Interviewer: The target is a bacterial EndoU nuclease domain-containing protein from Brevibacillus.

Target sequence: MLEGEINEKGKAVGWHHEPSSRTNRIVGSQTNPDSHGVYDGVVDIFNGTSYVRKEQTSSFFPKHWSADDVMTAIYEVYVDAIPSIKPSGTEFIRKWEGRHSSGIKIEMWLDKDGRITTAYPIYEP

Starting minibinder: MSYEEKLRKLYEKFIKILERKGFDASGITFEDFKELVEEMKKQIREHGDDEEKLYELFLKFMEKKGFTPEELSRLLPIFQYIRFHAKRL

Designer: Every structure and binding change here is a computed prediction, unconfirmed by measurement.

Interviewer: What is the net effect on binding of R88H in the starting design, our template?

Designer: A predicted loss. Arg88, on binder helix 4, only grazes the target's Asp68, as does histidine. The contacts explain little, but a shorter, mostly neutral side chain may feel less attraction to that acid. The template stays.

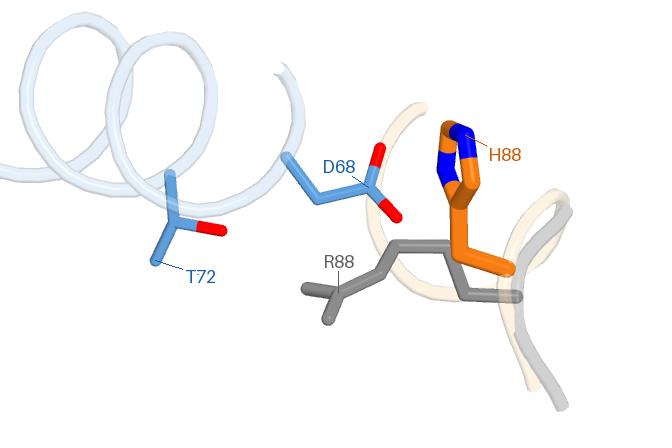
R88H near the target's Asp68 and Thr72, with the old side chain gray, the new one orange and target residues blue. Here and below, any dashes link polar atoms that lie close in one sampled model; the description keeps to bonds found in a majority of the models.

Interviewer: Is I78L/R88V worth it?

Designer: Probably not; binding is predicted to fall. On helix 4, position 78 just brushes the target's Val79 and position 88 its Asp68, before and after. Losing arginine's charge could again matter, though the leucine may share the blame.

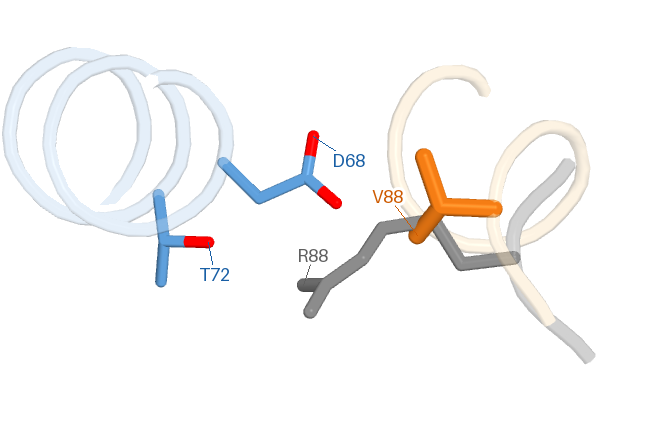
R88V beside the target's Asp68 and Thr72.

Interviewer: Would you label E52S a gain, a loss or neutral?

Designer: Neutral, by prediction. Neither glutamate nor serine at this helix 3 position keeps a steady contact with the target, so the template keeps Glu52.

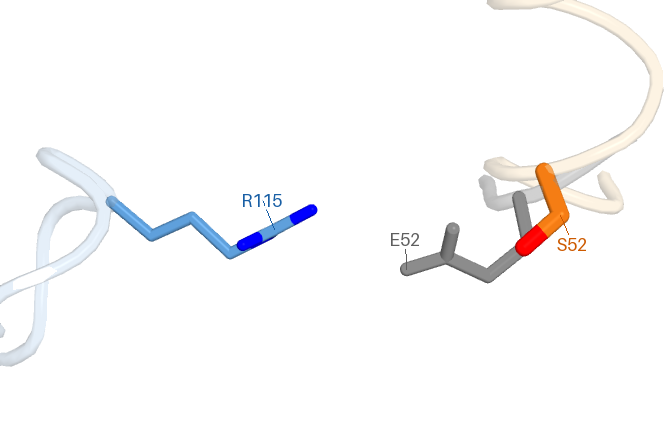
E52S with the target's Arg115.

Interviewer: What outcome do you expect from K21A/E51W?

Designer: Binding is likely much impaired. Lys21, on binder helix 1, hydrogen-bonds to the target's Val79 backbone and forms a salt bridge with its Asp80; alanine does neither. On helix 3, tryptophan rests against the target's Arg115 as Glu51 does, but loses the salt bridge. With two charge pairs gone at once, I can't apportion the damage.

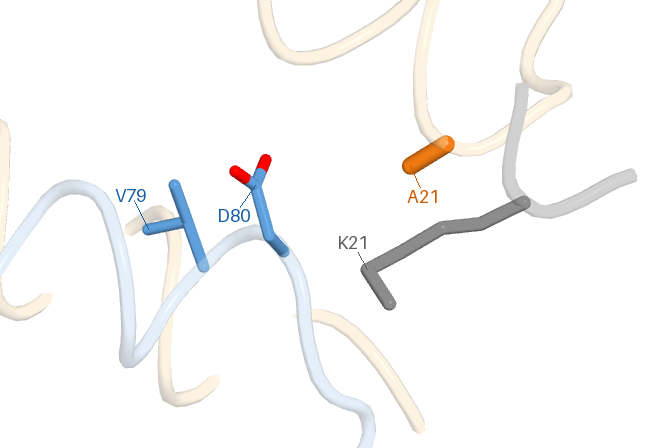
K21A beside the target's Val79 and Asp80.

Interviewer: What is the net effect of E56K/L76F?

Designer: A predicted gain, and this design becomes the template. Leu76, on helix 4, packs against only the target's Gly114, while phenylalanine spreads across Asp113, Gly114 and Arg115. The broad ring plausibly covers that loop better, although the binder's Gln80 loses its packing with the target's Tyr75. Position 56, on helix 3, has no steady contact either way, but its charge reversal could contribute.

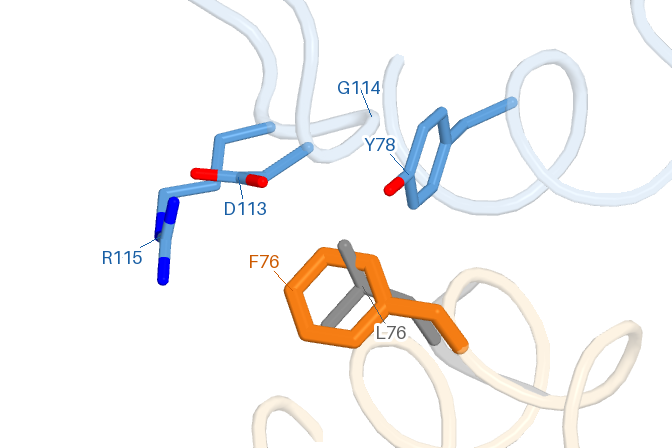
L76F with the target's Tyr78, Asp113, Gly114 and Arg115.

Interviewer: How about K21R/P77D? Worth it?

Designer: Probably not; predicted binding drops sharply. The template's Lys21 holds the target's Val79 and Asp80, and its Pro77, on helix 4, lies against the target's Tyr78. This design has no reliable modelled placement, so I can't describe new contacts or say which swap is responsible.

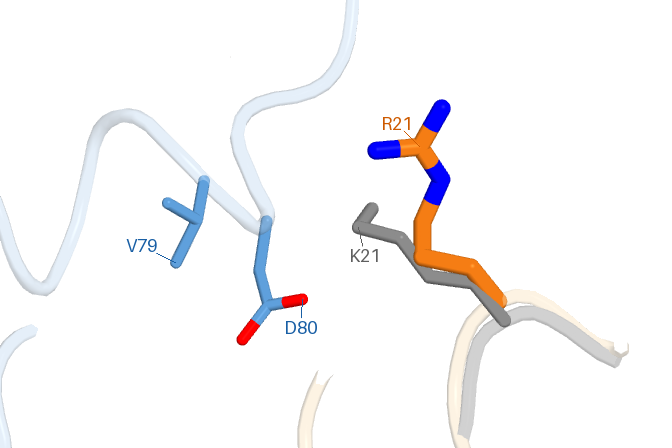
K21R laid onto the template's pose, near the target's Val79 and Asp80.

Interviewer: Gain, loss or neutral for I78N/H85Y?

Designer: A computed loss. On helix 4, His85 hardly reaches the target's Thr72, whereas tyrosine hydrogen-bonds to its Glu76. Asn78 skims the target's Val79 much as isoleucine does. Meanwhile the binder's Lys21 loses its salt bridge to Asp80, which may outweigh the new bond.

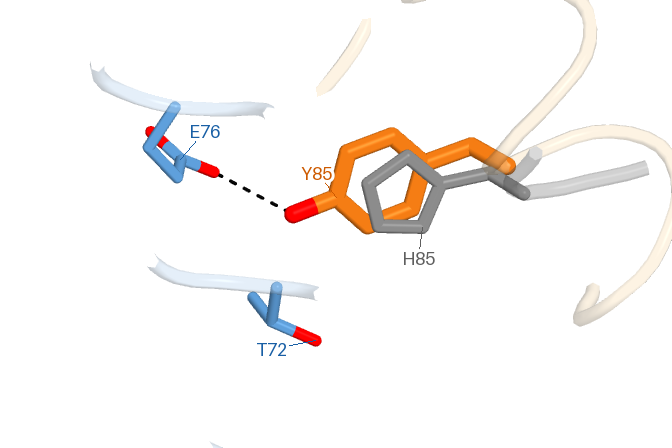
H85Y with the target's Thr72 and Glu76.

Interviewer: What do you expect from E51P/F84Y?

Designer: Likely far weaker binding, with no dependable pose to inspect. In the template, Glu51 pairs with the target's Arg115, and Phe84, on helix 4, nestles against its Met71, Thr72 and Tyr75. Proline removes the charge and could disturb helix 3, while tyrosine's hydroxyl might crowd that patch. Either could be responsible.

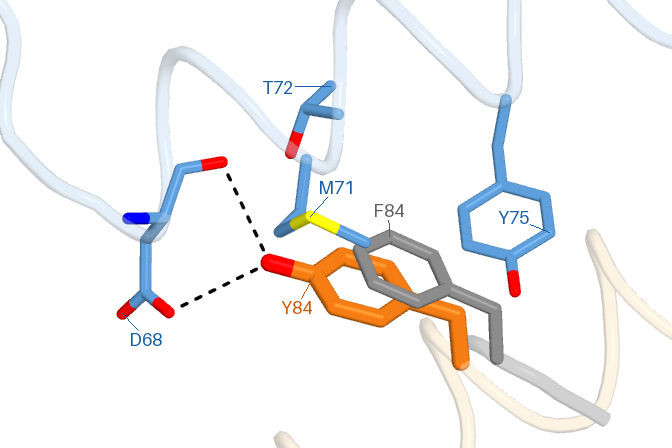
F84Y with the target's Asp68, Met71, Thr72 and Tyr75.

Interviewer: What is the net effect of P77R?

Designer: A predicted gain, so this is the new template. Pro77 packs against only the target's Tyr78. Arginine keeps that contact, reaches Trp96, and hydrogen-bonds to the backbones of Tyr78 and Ala81. It seems to suit the site because its long stem can lie against aromatic rings while its tip donates bonds to backbone carbonyls.

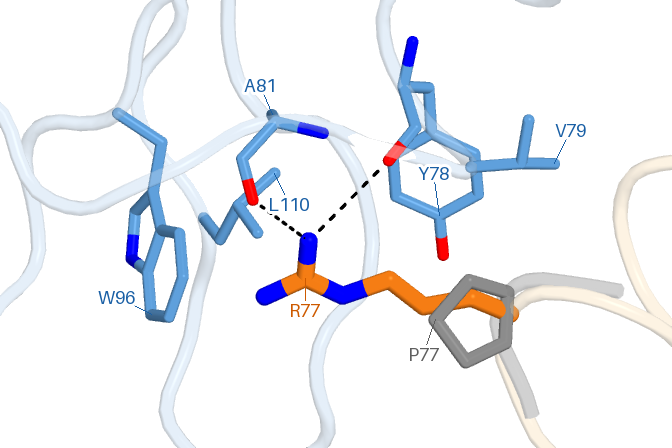
P77R among the target's Tyr78, Val79, Ala81, Trp96 and Leu110.

Interviewer: Is I82V worthwhile?

Designer: Not for binding; no change is expected. Although position 82 is on helix 4, neither side chain steadily touches the target. Ile82 stays.

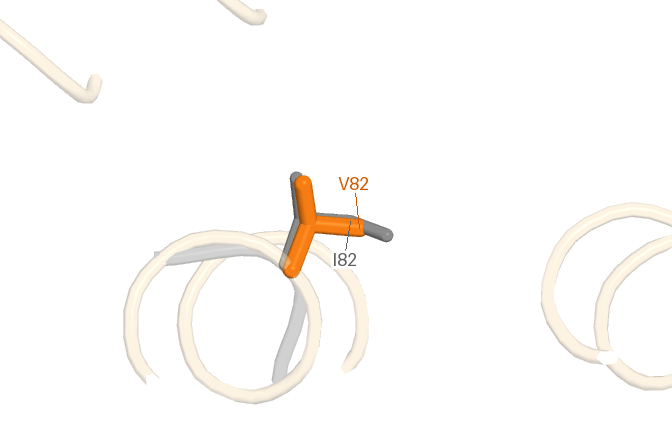
I82V, with no target residue close enough to draw.

Interviewer: How would you label E51K?

Designer: A large predicted loss. Glu51's salt bridge with the target's Arg115 gives way to a lysine pressed against that same positive group, and the binder's Phe76 loses contact with the target's Asp113. Repulsion probably adds to the cost. Tryptophan, proline and lysine all remove the acid here, and all appear in designs that fare badly, but only this design isolates the position.

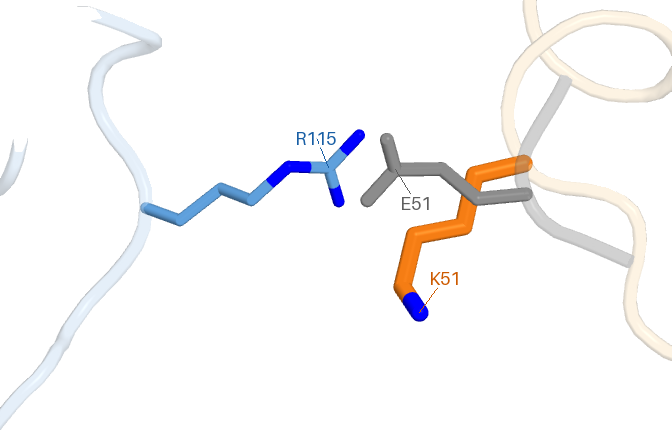
E51K beside the target's Arg115.

Interviewer: What is the expected outcome of E19R?

Designer: Likely comparable to the template, which stays. This also reverses a charge, but at a helix 1 position where neither residue has a lasting target contact.

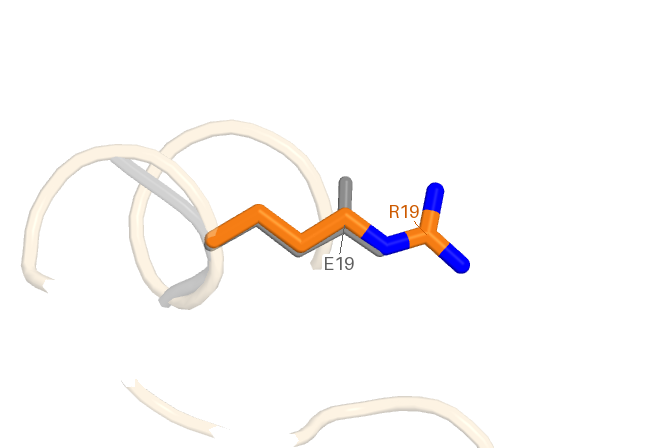
E19R, with no target residue near enough to show.

Interviewer: And the net effect of M1Q/S73D?

Designer: None is predicted. Position 1, in the binder's opening loop, and position 73, on helix 4, make no steady target contact before or after. Glu51 picks up packing against the target's Arg115, with no evident benefit, so neither swap is kept.

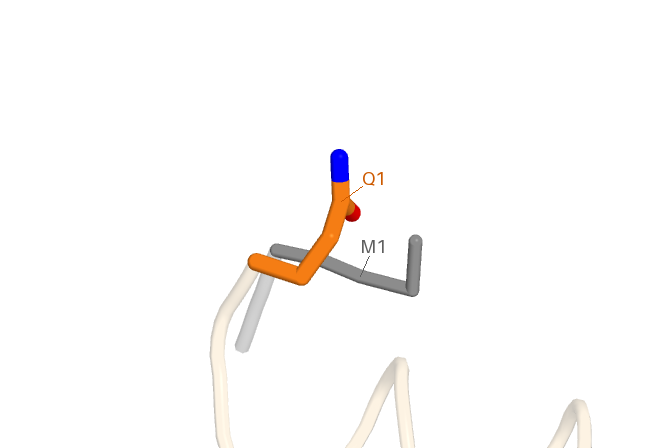
M1Q, with no target residue within drawing range.

Interviewer: Is K41R worth making?

Designer: Not for binding; the prediction is about the same. The swap preserves the charge on helix 2, and neither residue engages the target. Lys41 stays.

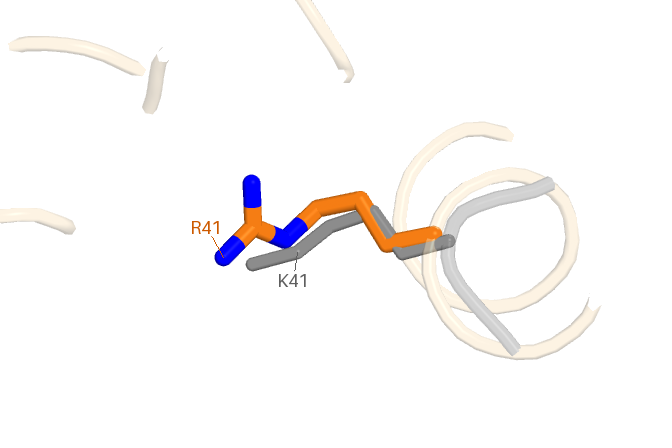
K41R, with no target residue close enough to appear.

Interviewer: Is F84G a gain, a loss or neutral?

Designer: A large computed loss. Phe84 covers the target's Met71, Thr72 and Tyr75, while glycine only grazes Tyr75. The binder's His85 now packs against Thr72 and its Arg88 hydrogen-bonds to it, but these apparently cannot replace the ring's hydrophobic surface. Glycine may also loosen the helix.

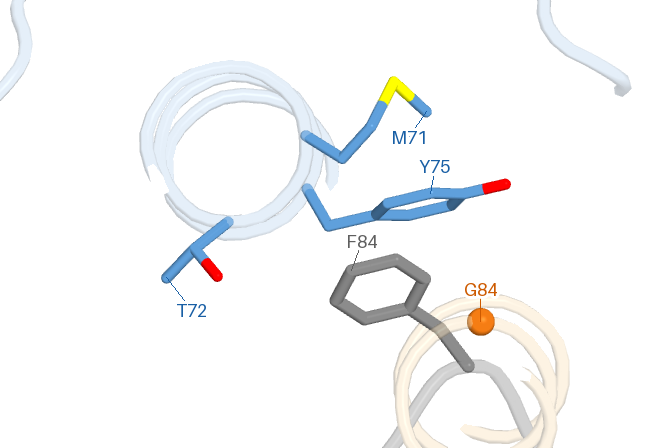
F84G with the target's Met71, Thr72 and Tyr75.

Interviewer: What do you expect of R20S?

Designer: Binding is likely impaired. Arg20, on helix 1, forms a salt bridge with the target's Asp80, and the short, uncharged serine makes no steady contact. That suggests Arg20 contributes even with Lys21 serving the same acid.

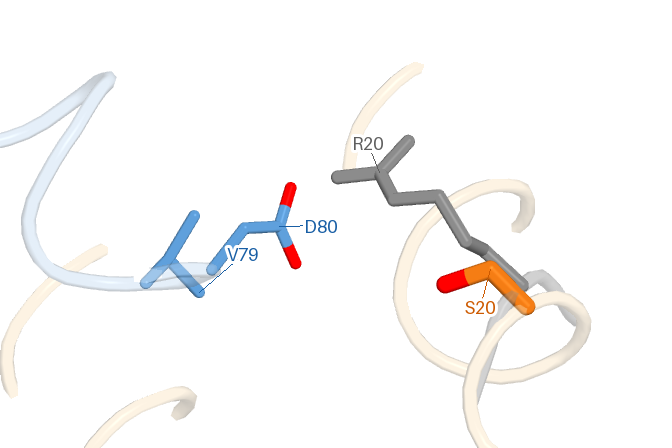
R20S near the target's Val79 and Asp80.

Interviewer: What is the net effect of Q80W?

Designer: A predicted loss. Gln80, on helix 4, packs against the target's Tyr78. Tryptophan adds Tyr75 and Arg115, and the binder's Arg77 gains contact with the target's Val79. The extra contacts don't explain the result; perhaps the bulky ring fits awkwardly.

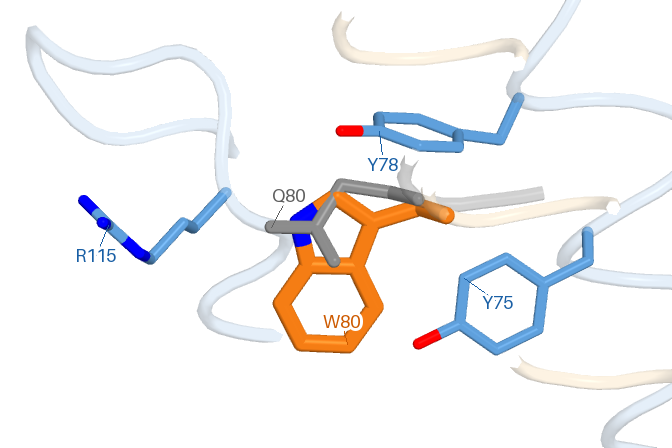
Q80W among the target's Tyr75, Tyr78 and Arg115.

Interviewer: Which design is best overall?

Designer: The one carrying E56K/L76F/P77R, which is predicted to bind better than the start and has a confidently modelled interface.

Final sequence: MSYEEKLRKLYEKFIKILERKGFDASGITFEDFKELVEEMKKQIREHGDDEEKLYKLFLKFMEKKGFTPEELSRLFRIFQYIRFHAKRL

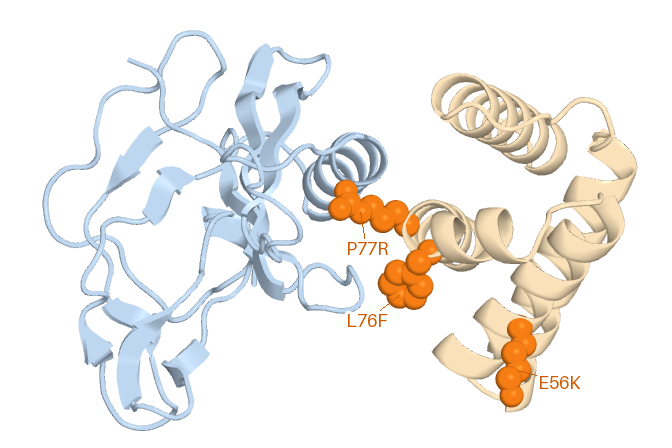
The final complex, with the target pale blue, the binder pale orange and side chains that differ from the start as orange spheres.

Interviewer: What does this target want from a binder?

Designer: The predictions favor a largely aromatic face on binder helix 4. Phe84 covers the target's Met71, Thr72 and Tyr75, and Tyr81 lies against its Tyr75, Glu76 and Val79. Phe76 spans the loop from Asp113 to Arg115, though it arrives together with Lys56. Arg77 combines packing on Tyr78 and Trp96 with backbone hydrogen bonds, and the slimmer Gln80 is preferred to tryptophan.

Around that face, they favor complementary charges: binder Arg20 and Lys21 for the target's Asp80, Glu51 for its Arg115, and Arg88 for its Asp68, a salt bridge in the final model. That model also pairs binder Lys13 with Glu76 and sets Ile17 against Val79, but those positions and Tyr81 are never varied.

The predictions argue against stripping the ring from position 84, putting a positive charge at 51, or giving up the arginines at 20 and 88. Swaps confined to positions without target contacts are predicted to change little, and extra contacts alone are no assurance of a gain.